Designing a minibinder against a Rhodobacterales effector binding domain

The surface the binder covers joins a stretch of loop near the target's N-terminus to a helix whose nonpolar face is bordered by charged residues. The target is the effector binding domain of a bacterial transcription activator from Rhodobacterales.

Target sequence: MTDIPALEGSMSLPRIQHFPEQPVLVRHADLSMAEIASIDSKGSAILQDVLSYLDANGIEERGAAFFRYDVVDMDGVMSMSFGAQVAEGTLGSDDIRAEILPAGRYVTLNHHGHPDELYDVTVMLMAWAEVRGLRWDVEETPAGDRFAARLEFYHNGPEDPPEQWTSEIRIRLRD

Starting binder, 70 residues: SSDEEVEAGIKEAIEEFLRDLEEIKKFMEKLDKEMPDPEDEAKKERILKMLLEAVWLEGVKRIEEAKAAQ

In silico complex, binder last:
């Protein structure tokens, strides 16, 4: 097809995978896309605060930390959740709440490289699903598109150079 | 499986691939309307290249699976 890769990093091919329910602790925040989109963004700071809470309370993470895109309006307010996977029954606080990521089928993709590439990768992933006739678990609302589970997991360490990040997109399909 | 079953499977895989290409065309036309800025041309090209590669490799896989079903 072409000799030149579309990315400076790399990505897996899109897949459909089944995941079980996963307990999480999350903090919710309404932010603009600009407040989410950079490494040192307000979104990143909120996630670090959640991870610091887990550490201070002796709560073990049971998987990668994540951003969850709850209600998407790219030109307005993004309703977001920031969190970590935890053991079943883990208690939160007033501002860091215990929730369950739903079981089901997800379209997934793993990416290695700078997180600035993730927007284009996500647009491609959503196009791939549309081409396949797949339907997201999403509802249109006046506030934007409400996803049941649209996730970015970060599998890298916090001090890893951005060009070496390992990230995972998971977006839940309608049953 | 018979030679007829393999041939039908390959035909079906090719037809799916051709439908995928038509849907990609529709998606890119929509994207061109949503991203009219010249600065976005490189981004659209990257998205298309990634999408075509994914769909192409899946099409090849479907054909290989049809042949293996014999």
């Amino acid at each position: 097809m072409t000799d030149i890769p579309a990315l400076e990093g790399s990505m897996s091919l899109p897949r459909i995978q089944h995941f079980p329910e996963q307990p999480v602790l999350v903090r919710h925040a309404d932010l603009s896309m600009a407040e989410i989109a950079s490494i040192d963004s307000k979104g990143s700071a909120i996630l670090q605060d959640v991870l610091s809470y887990l550490d201070a309370n002796g709560i073990e993470e049971r998987g990668a930390a994540f951003f969850r895109y709850d209600v998407v309006d790219m030109d307005g307010v993004m309703s977001m959740s920031f969190g970590a996977q935890v053991a079943e029954g883990t208690l939160g606080s007033d501002d860091i709440r215990a929730e369950i990521l739903p079981a089901g089928r997800y379209v997934t993709l793993n990416h290695h490289g700078h997180p600035d590439e993730l927007y284009d990768v996500t647009v491609m992933l959503m196009a791939w699903a549309e081409v396949r006739g797949l339907r997201w678990d999403v509802e249109e609302t006046p506030a934007g598109d409400r996803f049941a589970a649209r996730l970015e997991f970060y599998h890298n360490g916090p001090e890893d150079p951005p060009e070496q990040w390992t990230s995972e997109i998971r977006i839940r399909l309608r049953d | 499986s018979s030679d007829e079953e393999v041939e039908a499977g390959i035909k079906e895989a090719i037809e799916e691939f051709l439908r995928d290409l038509e849907e990609i065309k529709k998606f890119m036309e929509k994207l061109d309307k949503e991203m009219p800025d010249p600065e976005d041309e490189a981004k659209k090209e990257r998205i298309l290249k990634m999408l075509l590669e994914a769909v192409w490799l899946e099409g090849v896989k479907r054909i290989e699976e049809a042949k293996a079903a014999q």

All structures and binding outcomes here are computed, not measured. Each mutant is made from the current lead, initially the starting binder. Edited positions 19 to 30 lie on the binder's first helix, and 43 to 62 on its second.

1. Problem: Is K to M at position 43, with I to F at 47 and R to V at 62, predicted to be beneficial, detrimental or neutral? Solution: Strongly detrimental. Binder I47 originally rests against target V123 and M124. The mutant cannot be placed reliably on the target, so contacts cannot show which edit is responsible.

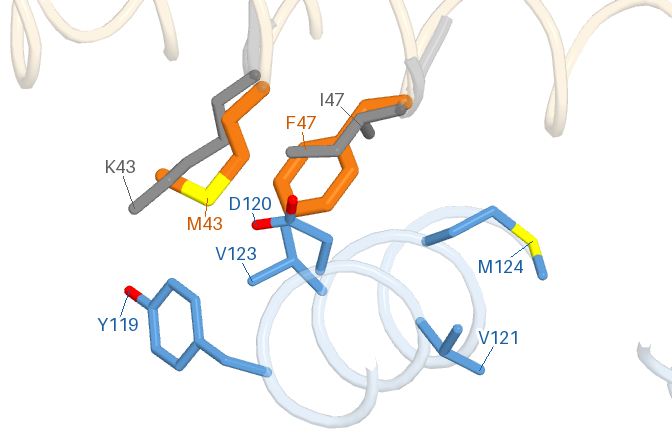
I to F at 47 and K to M at 43, overlaid on the earlier pose, with old side chains gray, new ones orange, and target residues including D120, V123 and M124 blue. Only one of the repeated predictions is pictured each time, with dashes for its possible hydrogen bonds; the text goes by what most predictions agree on, which may be fewer bonds.

2. Problem: Explain briefly how I to L at position 24 and L to A at 51 change predicted binding. Solution: They erode it. Binder L51 lies against target A127 and W128, whereas alanine only grazes M124. Position 24 loses its faint touch on target V131, and two polar contacts disappear elsewhere. The smaller alanine probably leaves a gap.

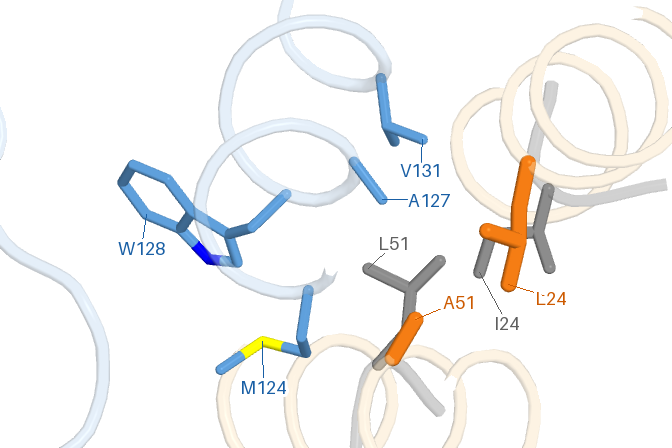
L to A at 51 and I to L at 24, near target A127, W128 and V131.

3. Problem: How does E to M at position 23, with K to T at 49 and A to M at 54, stack up against the current lead? Solution: Behind it in predicted binding. Position 23 still meets target V131, but 49 releases target T2. Binder M54 adds target W128 while binder M50 loses target D120 and V121, suggesting that the added bulk displaces a neighbour.

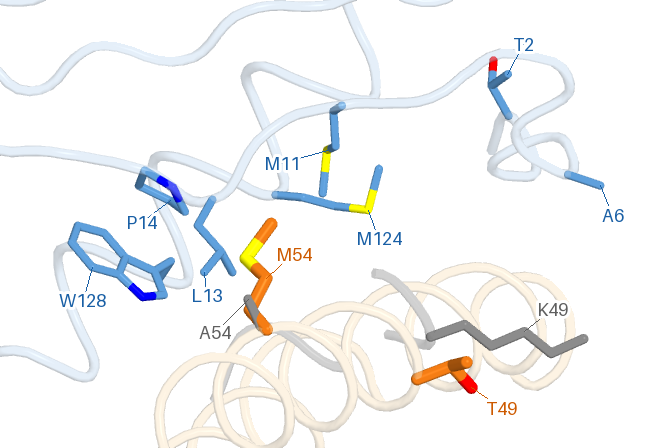
A to M at 54 and K to T at 49, near target T2, P14 and W128.

4. Problem: Choose a label for E to H at position 23, K to T at 49 and M to W at 50: beneficial, detrimental or neutral. Solution: Neutral in the prediction, so the lead stays. Binder H23 hydrogen-bonds to the backbone of target V131, and 49 again releases target T2. Tryptophan at 50 keeps target M11 and M124, trading L7, D120 and V121 for I4, P14 and W128. Gains and losses may cancel.

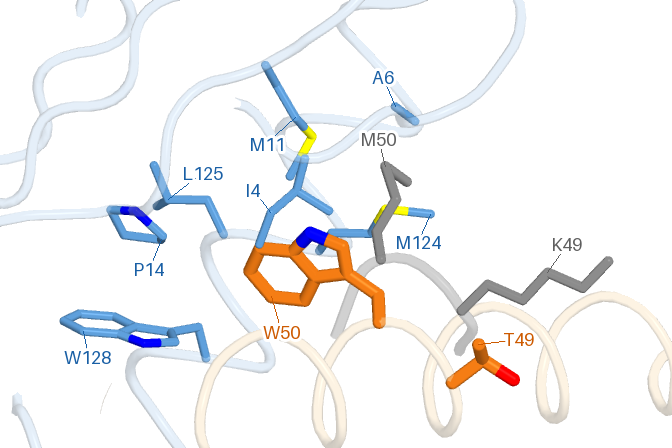
M to W at 50 and K to T at 49, near target I4, M11, M124 and W128.

5. Problem: How do D to L at position 20, E to Q at 53 and K to E at 61 change predicted binding? Solution: They boost it greatly, and all three enter the current lead. Position 20 swaps a salt bridge with target R132 for packing against V131 and R132. Leucine plausibly suits the valine and the arginine's hydrocarbon stem. Binder Q53 and E61 only brush the target's N-terminal region, though no edit is tested alone.

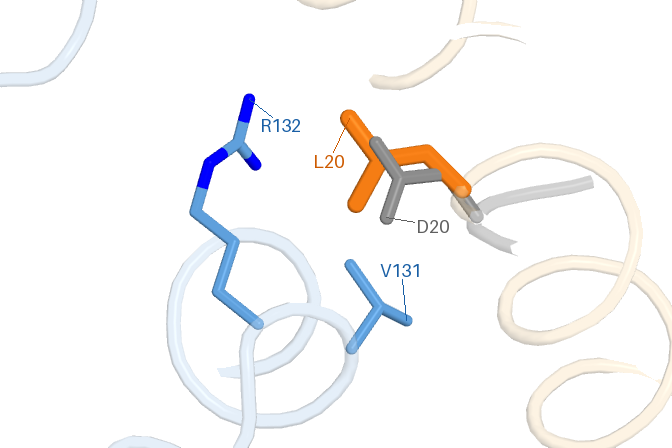
D to L at 20, beside target V131 and R132.

6. Problem: How does M to T at position 50, with L to V at 51, compare with the current lead? Solution: Far behind it in predicted binding. Binder M50 spans the target's loop (A6, L7, M11) and helix (D120, V121, M124), while threonine retains only M11 and M124. Valine at 51 keeps target A127 but loses M124 and W128. Both replacements seem too short.

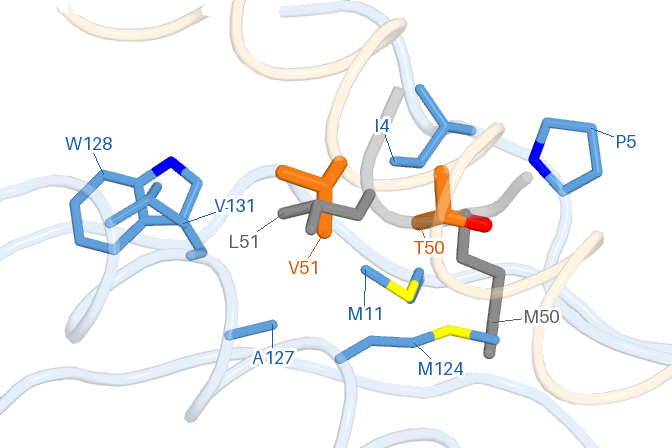
M to T at 50 and L to V at 51, near target M11, M124, A127 and W128.

7. Problem: Is M to L at position 50, with A to L at 54 and L to V at 57, beneficial, detrimental or neutral? Solution: Strongly detrimental to predicted binding. Position 50 loses target M11 and 57 loses target L13, although binder L54 now presses against both loop and helix. As in mutant 3, extra bulk at 54 may disturb its neighbours.

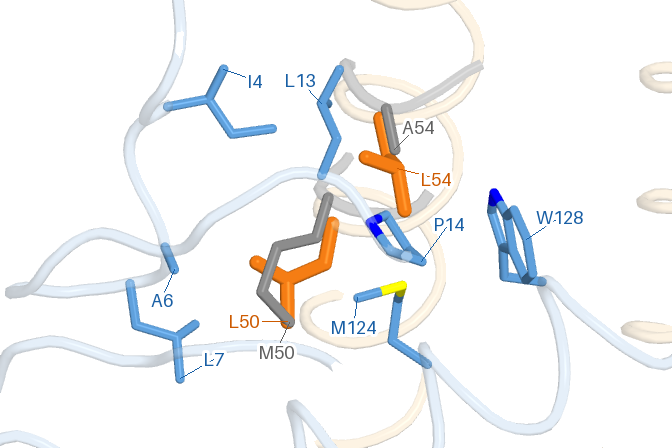
M to L at 50 and A to L at 54, near target L7, L13, P14 and W128.

8. Problem: Say briefly what L to Y at position 20 and I to T at 47 do to predicted binding. Solution: They erode it sharply. Tyrosine keeps target R132 but loses V131. Threonine only skims target V123 and M124, where isoleucine sat snugly, and binder K43 loses its salt bridge to target D120. Poorer nonpolar coverage is a likely cause.

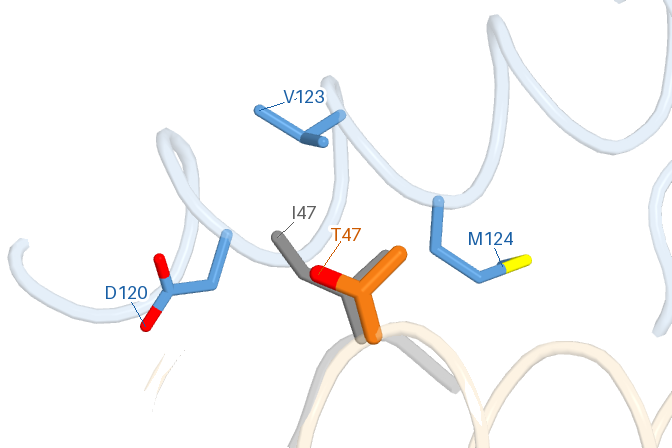
I to T at 47, beside target D120, V123 and M124.

9. Problem: Where does R to K at position 19, with L to E at 20 and R to K at 46, stand against the current lead? Solution: Far behind it in predicted binding. Binder K46 still touches target L7 but lacks arginine's salt bridge to D120, perhaps because lysine is shorter. Binder E20 pairs with target R132 but gives up V131, and position 19 loses its faint contacts.

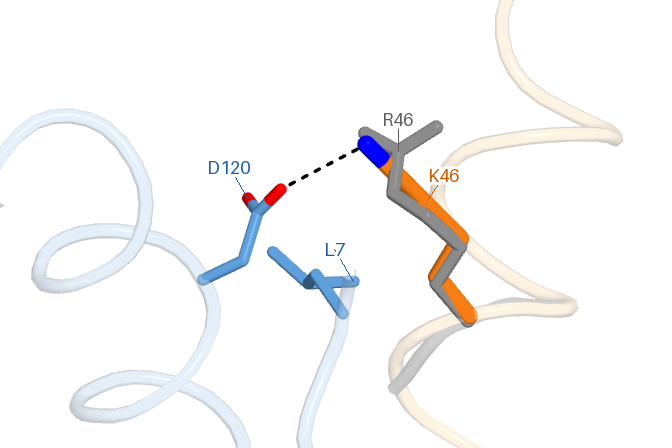
R to K at 46, beside target L7 and D120.

10. Problem: Label M to V at position 50, with V to E at 55, as beneficial, detrimental or neutral. Solution: Strongly detrimental in the prediction. Of methionine's broad contacts, valine keeps only target M124. Binder E55 gains a salt bridge to target R132, which apparently cannot make up for the lost packing.

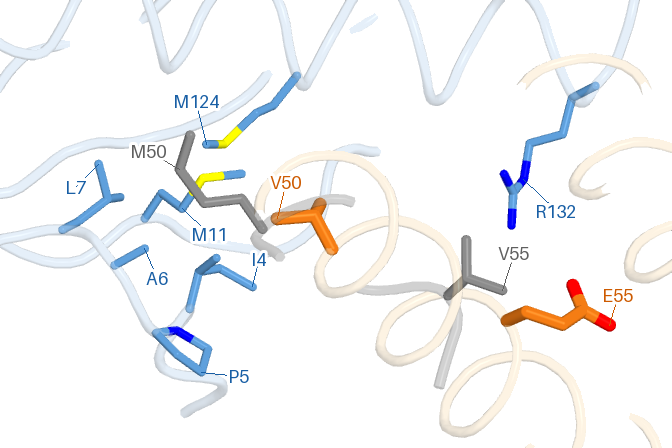
M to V at 50 and V to E at 55, near target L7, M11, M124 and R132.

11. Problem: How do F to L at position 27 and L to V at 51 affect predicted binding? Solution: They erode it severely. Position 27 moves from target A127 to V131. Position 51 keeps its partners this time, but binder I47 loses target M124 and binder M50 loses target L7. The smaller side chains may loosen the surrounding fit.

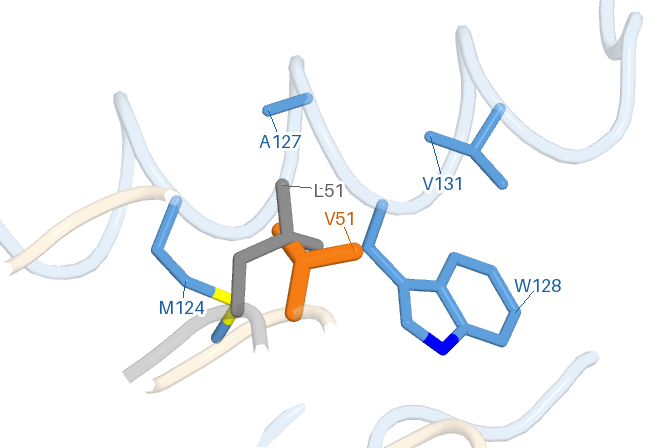
L to V at 51, beside target M124, A127 and W128.

12. Problem: How does K to V at position 30, with L to A at 57, stack up against the current lead? Solution: Far behind it in modelled binding. Valine cannot keep lysine's salt bridge to target E130, and alanine no longer reaches target I4 and L13. The binder shifts, taking its L20 off target V131 and R132, which suggests that one or both original residues hold it in place.

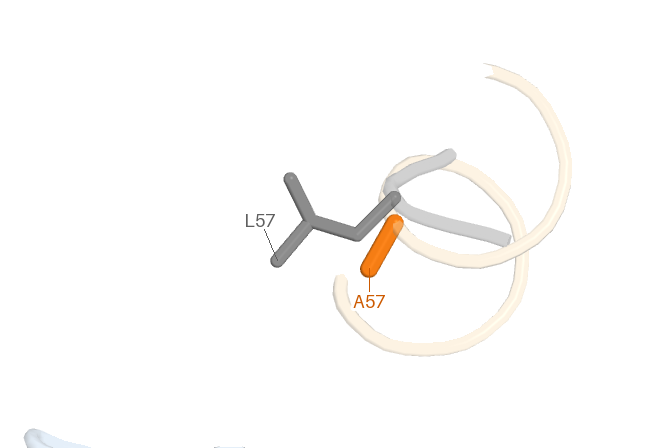
L to A at 57, with the old binder overlaid on the new pose and no target residue near enough to draw.

13. Problem: Is I to W at position 47, with E to G at 58, beneficial, detrimental or neutral? Solution: Beneficial for predicted binding, and both edits join the current lead. Tryptophan trades target M124 for Y119, keeps V123 and D120, and hydrogen-bonds to D120. Glycine surrenders a hydrogen bond to target W128 and a salt bridge to R132. A broad ring with an NH donor plausibly suits the partly polar patch around 47, but the edits' effects are not separated.

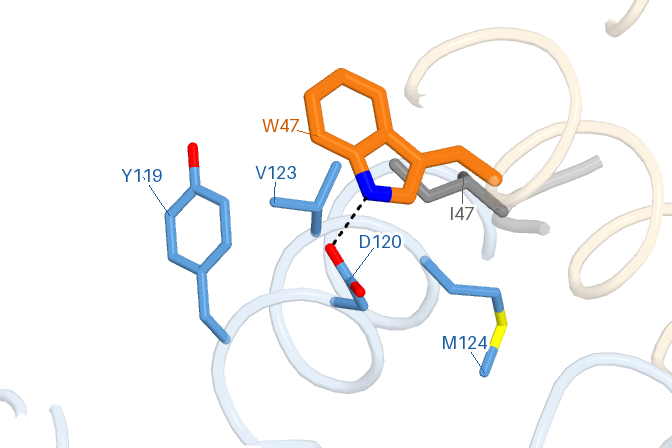
I to W at 47, beside target Y119, D120, V123 and M124.

14. Problem: Explain briefly how K to R at position 43 and V to E at 55 change predicted binding. Solution: They erode it. Position 43, previously without a steady partner, meets target Y119 and forms a salt bridge with D120. Position 55 goes from grazing target W128 and R132 to pairing with R132. These added contacts do not explain the decline.

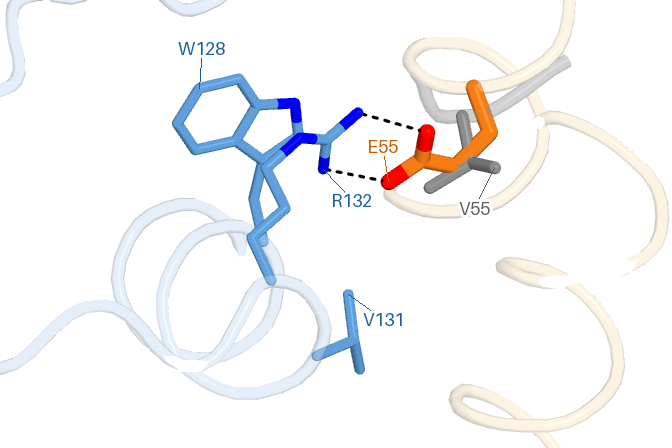
V to E at 55, near target W128, V131 and R132.

15. Problem: How does E to I at position 23, with R to Y at 46 and E to Q at 61, compare with the current lead? Solution: Far behind it in predicted binding. In the lead, binder E23 touches target V131, while binder R46 and E61 form salt bridges with target D120 and R15. Losing these charge pairs may matter, but the mutant has no dependable pose to inspect.

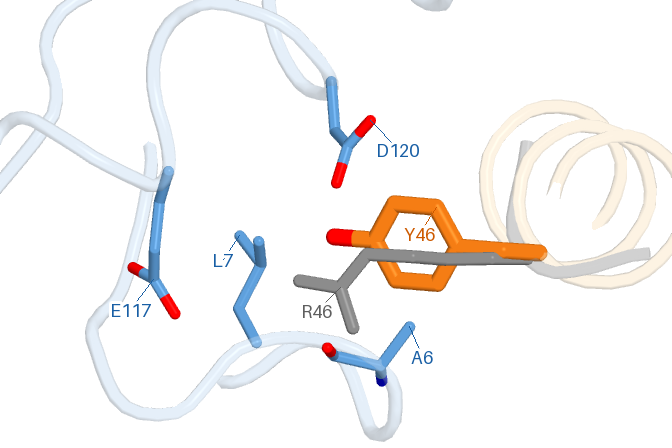
R to Y at 46, overlaid on the earlier pose near target A6, L7, E117 and D120.

16. Problem: Choose a label for L to Q at position 20, L to M at 51 and Q to F at 53: beneficial, detrimental or neutral. Solution: Strongly detrimental to predicted binding. Position 20 leaves target V131 and R132, and 51 exchanges its packing for a light touch on target V123. The binder shifts, with its F53 meeting target I4 and M124. Losing both leucines' contacts probably outweighs that new packing.

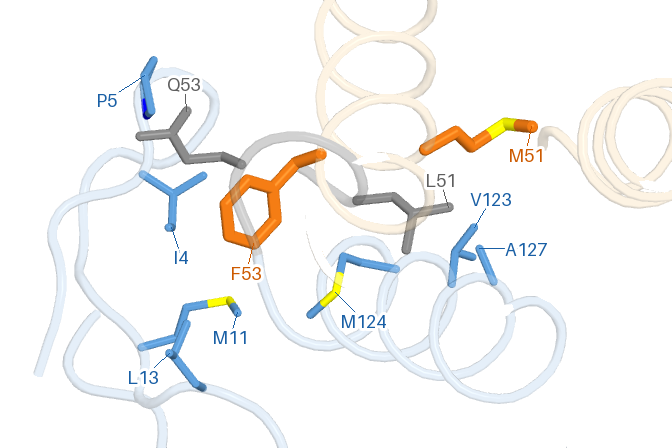
Q to F at 53 and L to M at 51, near target I4, V123, M124 and A127.

The best design is mutant 13, predicted to bind far better than the start. It carries D to L at position 20, I to W at 47, E to Q at 53, E to G at 58 and K to E at 61.

Final sequence: SSDEEVEAGIKEAIEEFLRLLEEIKKFMEKLDKEMPDPEDEAKKERWLKMLLQAVWLGGVERIEEAKAAQ

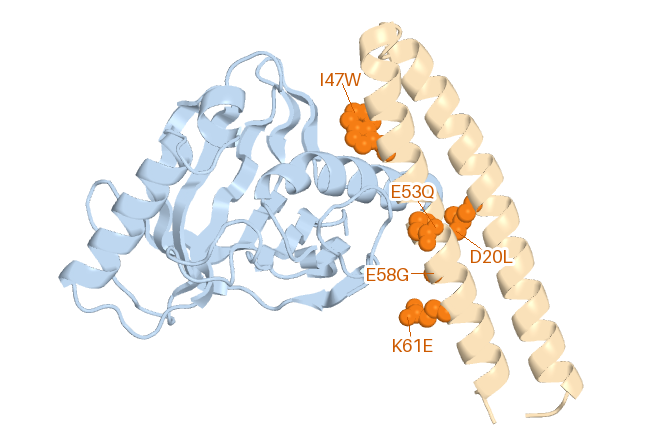
The final complex, with the target pale blue, the binder pale orange and side chains that differ from the start as orange spheres.

The predictions favor a well-filled nonpolar centre, though every preference is inferred from grouped edits. Binder position 50 suits a long side chain such as methionine, spanning the target's loop and helix, and tryptophan appears tolerated. Leucine at 51 and phenylalanine at 27 cover the helix around target A127, leucine at 20 covers target V131 and R132, and leucine at 57 reaches target L13. At the edges, the favored design pairs binder R46 and W47 with target D120, binder K30 with target E130, and binder E61 with target R15.

The predictions argue against shrinking positions 27, 47, 50, 51 or 57, enlarging 54, making 20 polar or replacing arginine at 46. They also give no support to glutamate at 55, despite its salt bridge with target R132.